The target is a hemerythrin family protein from Aquificales.

Target sequence: MIEFGSELILGIENIDKEHRTLVDMLNHTYKLLKTSDAKDKDKIAEINEFFIGNLIAYVELHLNNEEEFMKSIEYPELSSHKLVHGIFRSEIYNLLPYVERGDPKGYRQALSLSWGWLYNHIARTDKKYAVWAKKHIKF

Starting binder sequence: MSYIYLSKEELKKIKESIEKEAEEKLKEIEKDFKEIKESGLSEEDKDILKDLKLKEAIEFYASFSEYEGNPEVIRIQSEQLEKILDKLEKI

Computed backbone of the complex, before any changes:
């Protein structure tokens, strides 16, 4: 089980819960990959169902919720933040055919993309709107 | 974060920097995994230490994150982290 520390906490309750859920889903995907065999079709089907039916869907929900939050606080860099979200969406969607085929390399690539990007995005890019919100919402 | 346009030369330099630092990090991680494997620790404690090293690797690759607006840099970072995941599956 991999934990990401307090550097991922923004101080925005709903967003923080979603980020923790994403980390839990990534850890679950990693656990499934550690126990998988490329020839075990039942395990591959389990990973595919979880990854496509749960993780990807939740990422979409989360990115949309984050954009709505930034809109609600009138965050001035919303448009550029959405562009970065769009780039990530495109990269993960390019991997979906490999995931749907049950290709273990595709799952490893999707996991590494998601962890690397999401960790950085939360720790650095999301932090910017959280800092901005603290300065402007108190009044 | 704005989308970042990078020239071919800038991308080459960034790729070389990421790959060099990734090679050094991978050697460090392999050394640490060997020490964990050869330790007298329980299998549960070994798994905990392996997961901590994976977290360290993820945090290391996130340090190149200023280029998250460039899809080629994202791909390079993802490819290097995938190599570490491959090593973890073999241990």
């Amino acid at each position: 089980m991999i934990e990401f520390g307090s550097e991922l906490i923004l101080g925005i309750e709903n967003i923080d819960k979603e980020h923790r859920t994403l980390v839990d889903m990534l850890n679950h995907t990693y656990k499934l990959l550690k126990t998988s065999d490329a020839k075990d079709k039942d395990k591959i089907a389990e990973i595919n169902e979880f990854f496509i039916g749960n993780l990807i869907a939740y990422v979409e929900l989360h990115l949309n919720n984050e954009e709505e939050f930034m809109k609600s606080i009138e965050y001035p860099e919303l448009s550029s933040h959405k562009l970065v979200h769009g780039i990530f969406r495109s990269e993960i969607y390019n991997l979906l055919p490999y995931v749907e085929r049950g290709d273990p390399k595709g799952y490893r690539q999707a996991l590494s993309l998601s962890w690397g990007w999401l960790y950085n995005h939360i720790a650095r890019t999301d932090k910017k709107y959280a800092v901005w919100a603290k300065k402007h919402i108190k009044f | 974060m704005s989308y970042i346009y990078l020239s071919k030369e800038e991308l080459k330099k960034i790729k070389e920097s990421i790959e060099k630092e990734a090679e050094e990090k991978l050697k460090e991680i392999e050394k640490d995994f060997k020490e964990i494997k050869e330790s007298g620790l329980s299998e549960e404690d070994k798994d905990i230490l392996k997961d901590l090293k994976l977290k360290e690797a993820i945090e290391f690759y996130a340090s190149f994150s200023e280029y998250e607006g460039n899809p080629e840099v994202i791909r390079i970072q993802s490819e290097q982290l995938e190599k570490i995941l491959d090593k973890l599956e073999k241990i």

All structures and effects on binding described here are computed predictions, not laboratory measurements.

The first mutant, M1H+E59Y+S78N, has lower predicted affinity than the starting binder, which remains the parent sequence. In the parent, binder Glu59 hydrogen-bonds to target Tyr119 and binder Ser78 to the backbone of target Leu113, while binder Met1 only grazes the surface. The mutant cannot be placed reliably on the target, so its contacts are unknown.

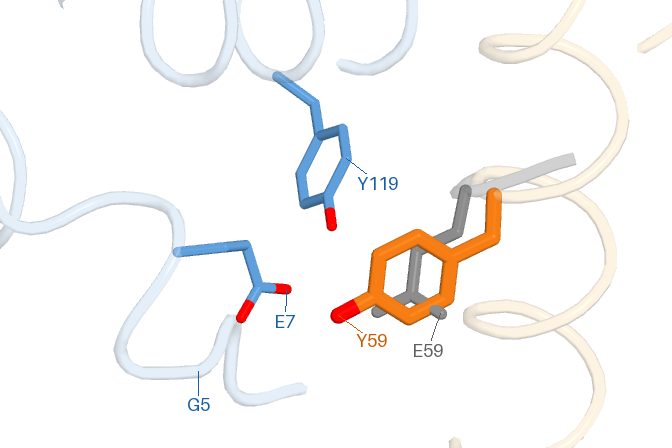
E59Y overlaid on the parent's pose, with the old side chain gray, the new one orange, and target Gly5, Glu7 and Tyr119 blue. Only one of the repeated predictions is pictured each time, with dashes for its possible hydrogen bonds; some don't hold up in repeat predictions, and the text doesn't count them.

I4R+L54F+E82D+E89D is predicted to strengthen binding and becomes the parent sequence. On binder helix 3, the shorter Asp82 keeps the salt bridge to target Arg108 and adds backbone hydrogen bonds with Arg108 and Ser112, while binder residue 89 loses its own bridge. On helix 2, Phe54 retains target Ile2 and Trp115 but leaves Tyr30. Binder Arg4 makes no lasting contact. The added hydrogen bonds may help, though no mutation is tested alone.

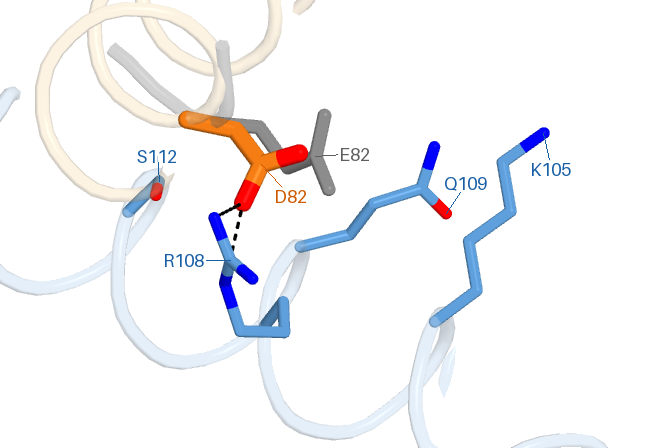
E82D with target Lys105, Arg108, Gln109 and Ser112.

Predicted affinity is much lower for A62K+P71L+R75L, which is dropped. In the parent's helix 3, Pro71 rests on target Ile87 and Arg75 forms a salt bridge with target Glu91, while binder Ala62 hardly reaches the target. Leucine cannot supply that charge pair, a possible cause, but the mutant has no dependable pose to inspect.

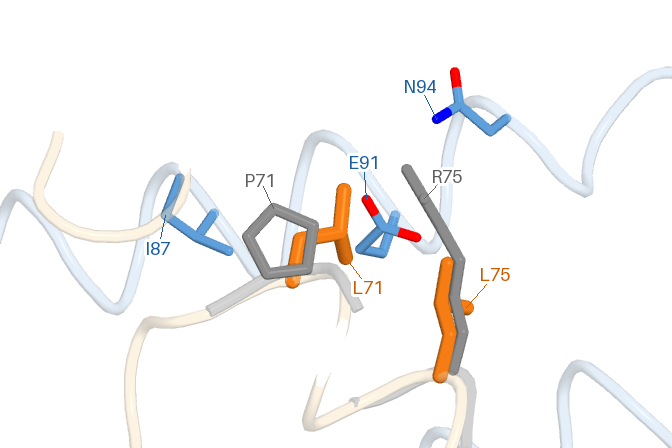
P71L+R75L overlaid on the parent's pose, with target Ile87, Glu91 and Asn94.

D51N+F54Y+E68D is predicted to weaken binding sharply and is discarded. The parent's loop residue Glu68 lies against target Val84 and hydrogen-bonds to His121 and Thr125, which a shorter aspartate may struggle to reach. Binder Asp51, bonded to the backbone of target Met1, also loses its charge, and binder Phe54 gains a hydroxyl in nonpolar surroundings. The resulting binding mode is uncertain.

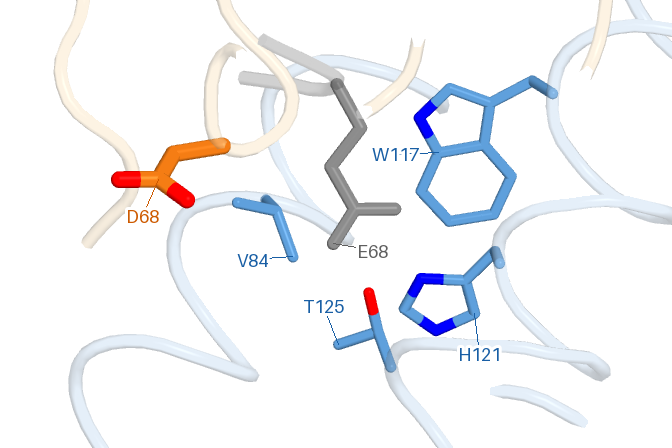
E68D overlaid on the parent's pose, with target Val84, Trp117, His121 and Thr125.

With Y61W+A62G, predicted affinity is much higher, and both mutations are carried forward. On binder helix 2, Tyr61 only brushes target Asn120, whereas the larger Trp61 covers Leu113, Gly116, Trp117 and Asn120. Binder Gly62 gains a backbone hydrogen bond to target Arg124. Broader packing, a closer backbone approach or both could account for the gain.

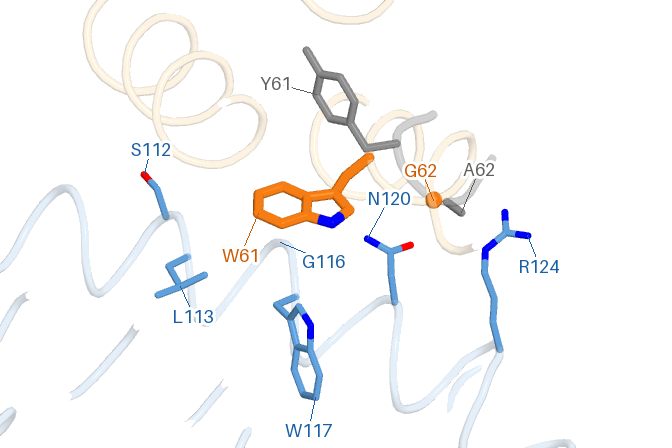
Y61W+A62G with target Ser112, Leu113, Gly116, Trp117, Asn120 and Arg124.

R4P+I58L+E72L gives much lower predicted affinity, so the parent stands. Binder Leu58 keeps target Trp115 and Tyr119 and adds Ile2, but loses the backbone hydrogen bond to Asn120. Binder Asp51 also loses its polar links to target Tyr30 and Lys34. Binder positions 4 and 72 have no stable contact before or after, so any effect from them is presumably indirect.

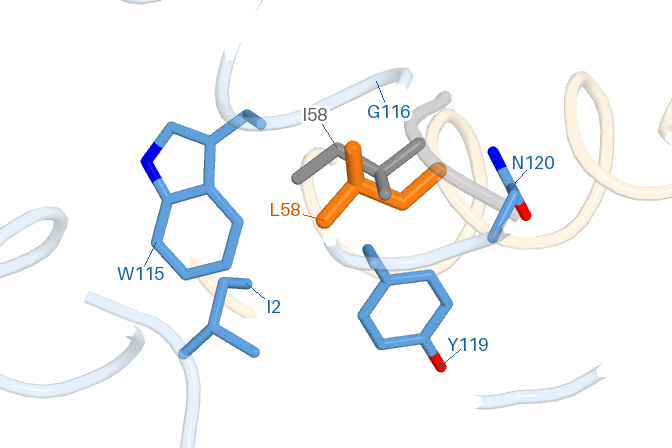
I58L with target Ile2, Trp115, Gly116, Tyr119 and Asn120.

E59V+E68L is predicted to weaken binding greatly and is not kept. Valine removes the like-charge pairing of binder Glu59 with target Glu7, but leucine cannot reproduce the side-chain hydrogen bonds from binder Glu68 to target His121 and Thr125. That loss may dominate, although no trustworthy pose emerges.

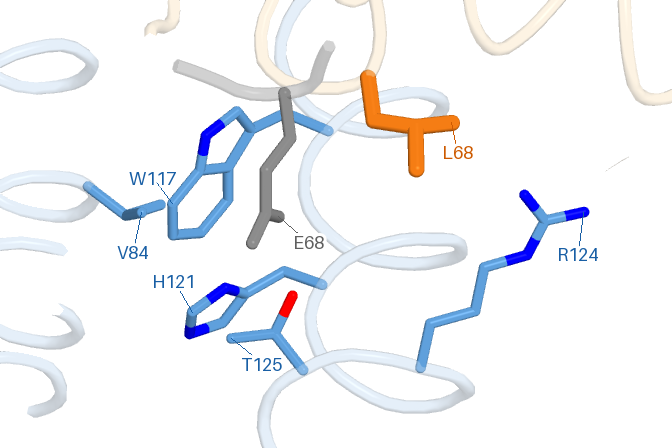
E68L with target Val84, Trp117, His121, Arg124 and Thr125.

Predicted affinity is higher for I48K+I58L+W61Q, the new parent sequence. Binder Leu58 again adds target Ile2, this time keeping the backbone hydrogen bond to Asn120. Binder Gln61 gives up the tryptophan's broad packing, and Lys48 has no steady partner. Elsewhere, binder Phe54, Glu59 and Ile74 gain packing against target Met1, Tyr119 and Leu113, respectively, which may compensate. Leucine at 58 is evidently acceptable in this setting.

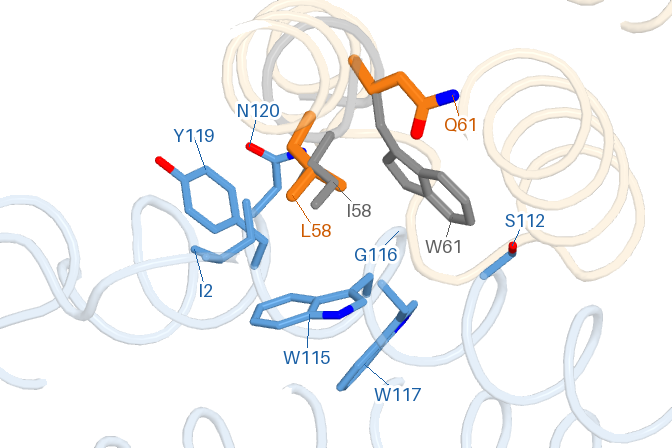
I58L+W61Q with target Ile2, Ser112, Trp115, Gly116, Trp117, Tyr119 and Asn120.

K55Y+E59K is set aside, with much lower predicted affinity. On binder helix 2, Tyr55 still touches target Ile2 and Tyr119, but replaces the salt bridge to Glu7 with a hydrogen bond. Binder Lys59 stays against target Tyr119 without hydrogen-bonding to it and forms no bridge to Glu7. These polar losses may outweigh the relief of charge repulsion.

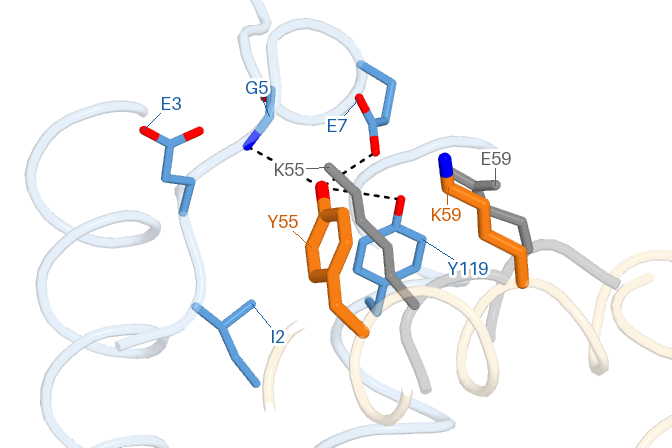
K55Y+E59K with target Ile2, Glu3, Gly5, Glu7 and Tyr119.

Q61W+S78A+D82A leaves predicted affinity about the same, and the parent is retained. Binder Trp61 again spreads over target Leu113, Gly116, Trp117 and Asn120. Meanwhile, binder Ala78 loses the hydrogen bond to the backbone of target Leu113, and binder Ala82 the salt bridge to target Arg108. The gains and losses may cancel.

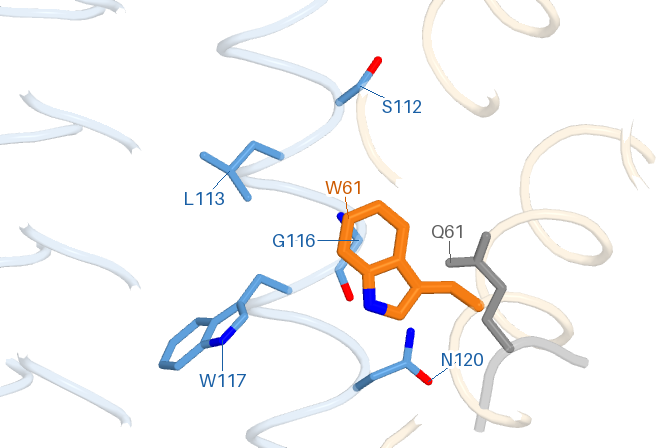
Q61W with target Ser112, Leu113, Gly116, Trp117 and Asn120.

For F54M+K55M+R75K+D82L, predicted affinity is essentially unchanged, as is the parent sequence. Binder Met55 and Leu82 forfeit the salt bridges to target Glu7 and Arg108, though the leucine lies against target Leu33, Arg108 and Ser112. Binder Met54 contacts target Tyr30 and Trp115, and binder Lys75 preserves the bridge to target Glu91. New packing and a regained bridge from binder Asp51 to target Lys34 may offset the losses.

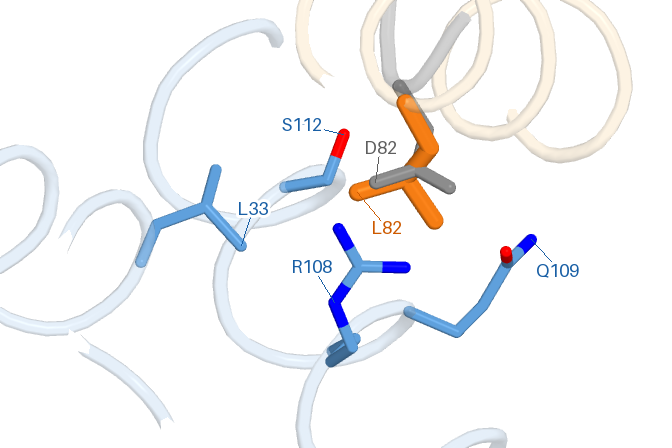
D82L with target Leu33, Arg108, Gln109 and Ser112.

D51E+F54L+Q61D is predicted to weaken binding considerably and is rejected. Binder Glu51 still touches target Met1, while the smaller binder Leu54 loses that contact but keeps target Ile2 and Trp115. Binder Asp61 gains a backbone hydrogen bond with target Arg124, and binder Glu68 loses its bond with target Trp117. These modest shifts do not clearly explain so large a drop.

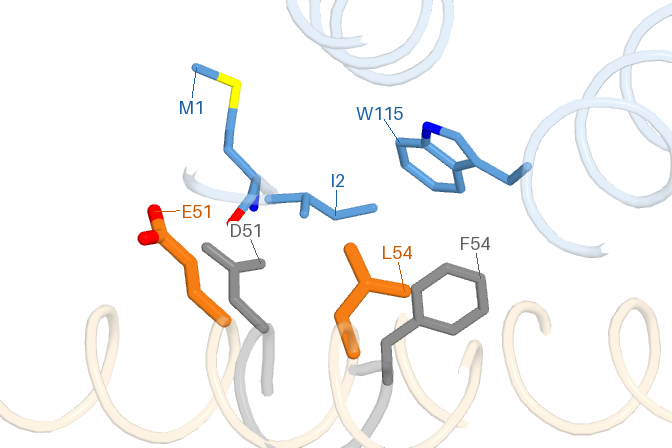
D51E+F54L with target Met1, Ile2 and Trp115.

E24K+L85M makes no appreciable difference to predicted affinity and is not adopted. On binder helix 3, Met85 keeps target Tyr30 and Arg108 and exchanges Met1 for Leu111 and Ser112, apparently an even trade of packing. Binder position 24, on helix 1, has no steady contact in either form.

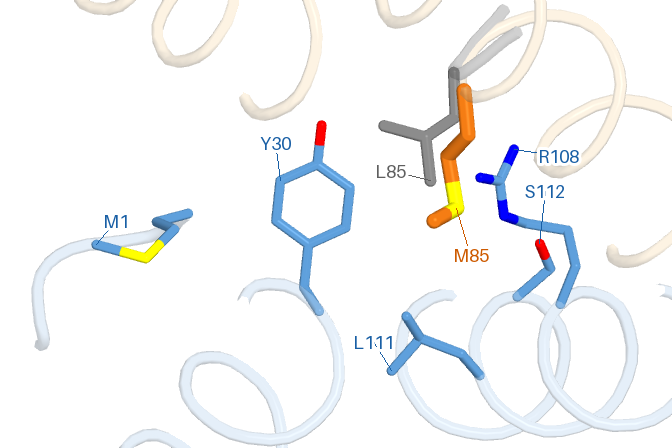
L85M with target Met1, Tyr30, Arg108, Leu111 and Ser112.

Predicted affinity is far lower with E59M+R75K, which is dropped. The mutant has no reliable pose. In the parent, Glu59 hydrogen-bonds to target Tyr119 and Arg75 pairs with target Glu91. Since lysine preserves that pair in an earlier mutant, the loss of binder Glu59 is the likelier cause.

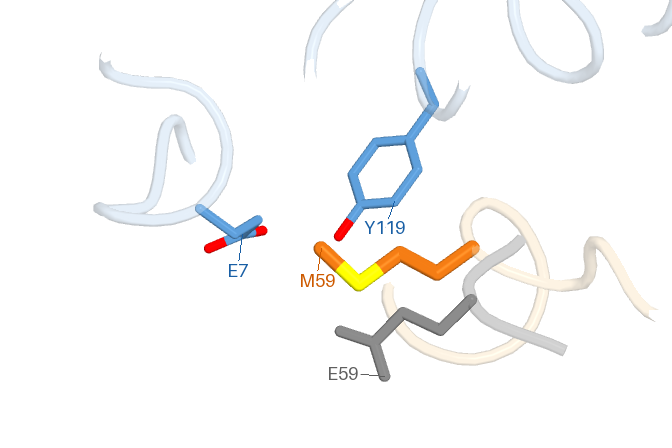
E59M overlaid on the parent's pose, with target Glu7 and Tyr119.

E23D+L85M roughly matches the parent in predicted affinity and does not replace it. Binder Met85 again trades target Met1 for Leu111 and Ser112, and neither acid at binder position 23 engages the target steadily. Taken together, the L85M mutants suggest that leucine and methionine suit this site about equally.

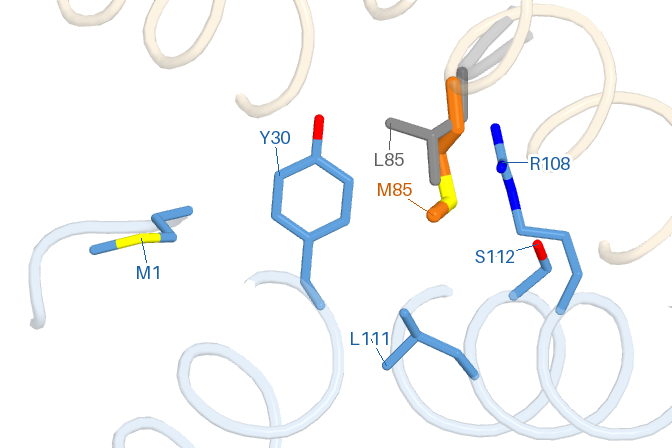
L85M beside target Met1, Tyr30, Arg108, Leu111 and Ser112.

Q61T+E68F+D82M+D89I is predicted to weaken binding markedly, and the parent stays. Binder Phe68 lies on target Trp117 and Asn120 but lacks the glutamate's hydrogen bonds to His121 and Thr125. Binder Met82 and Ile89 abandon the salt bridges to target Arg108. A new hydrogen bond from binder Thr61 to target Asn120 seems too little to make up for this.

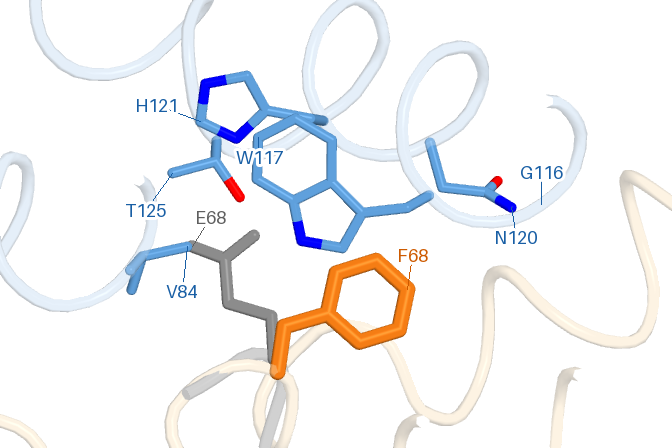
E68F with target Val84, Gly116, Trp117, Asn120, His121 and Thr125.

L58R+E68R+I74V+D89E has much lower predicted affinity and is discarded. Its placement is uncertain, but binder Arg58 would bring a charge among target Ile2, Trp115 and Tyr119, and binder Arg68 reverses the charge beside target His121. Binder Val74 offers less bulk to target Leu113 and Trp117, and binder Glu89 lengthens an acid paired with target Arg108. Any of these could contribute.

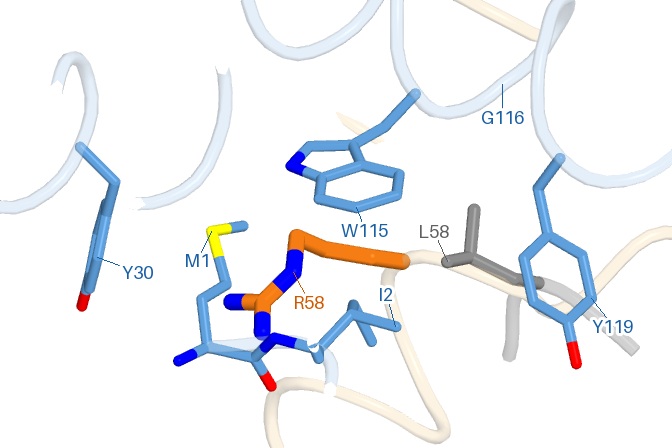
L58R overlaid on the parent's pose, with target Met1, Ile2, Tyr30, Trp115, Gly116 and Tyr119.

L58M+Q61N+P71D is predicted to weaken binding substantially and is not carried forward. Binder Asp71 puts a charge where proline meets the nonpolar target Ile87, and binder Met58 may fit differently against target Trp115 and Tyr119. Binder Gln61 has little contact to lose. With no dependable pose, the cause remains open.

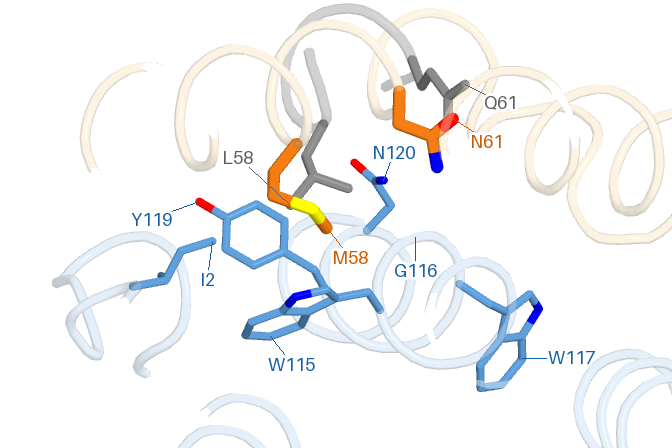
L58M+Q61N with target Ile2, Trp115, Gly116, Trp117, Tyr119 and Asn120.

The best design is the starting binder with I4R+I48K+L54F+I58L+Y61Q+A62G+E82D+E89D. Its interface is confidently modelled, and its predicted affinity is much higher than at the start.

Final binder sequence: MSYRYLSKEELKKIKESIEKEAEEKLKEIEKDFKEIKESGLSEEDKDKLKDLKFKEALEFQGSFSEYEGNPEVIRIQSEQLDKILDKLDKI

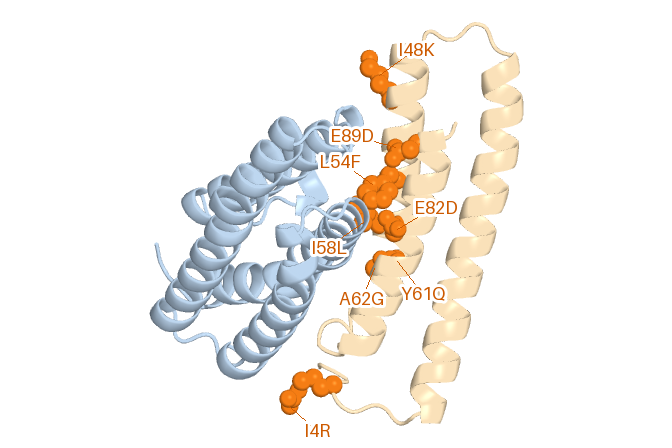
The final complex, with the target pale blue, the binder pale orange, and side chains that differ from the start as orange spheres.

The predictions favor a binder that presents nonpolar side chains from helices 2 and 3: Phe54 and Leu58 against target Ile2 and Trp115, Pro71 against target Ile87, Ile74 against target Leu113 and Trp117, and leucine or methionine at 85 against target Tyr30. Around these they favor complementary charges, with binder Lys55 facing target Glu7, arginine or lysine at 75 facing target Glu91, and aspartates at 82, 86 and 89 around target Arg108, although the charges at 55 and 82 are dispensable in some combinations. Binder Gly62 accompanies a large predicted gain, and either tryptophan or glutamine can serve beside it at 61.

The predictions most consistently favor keeping binder Glu68, which hydrogen-bonds to target His121 and Thr125, and binder Glu59, which bonds to target Tyr119 despite the nearby Glu7. Every mutant replacing either has lower predicted affinity, as does every mutant replacing binder Pro71. Those substitutions are the ones to avoid, with the caution that each is seen only alongside other mutations.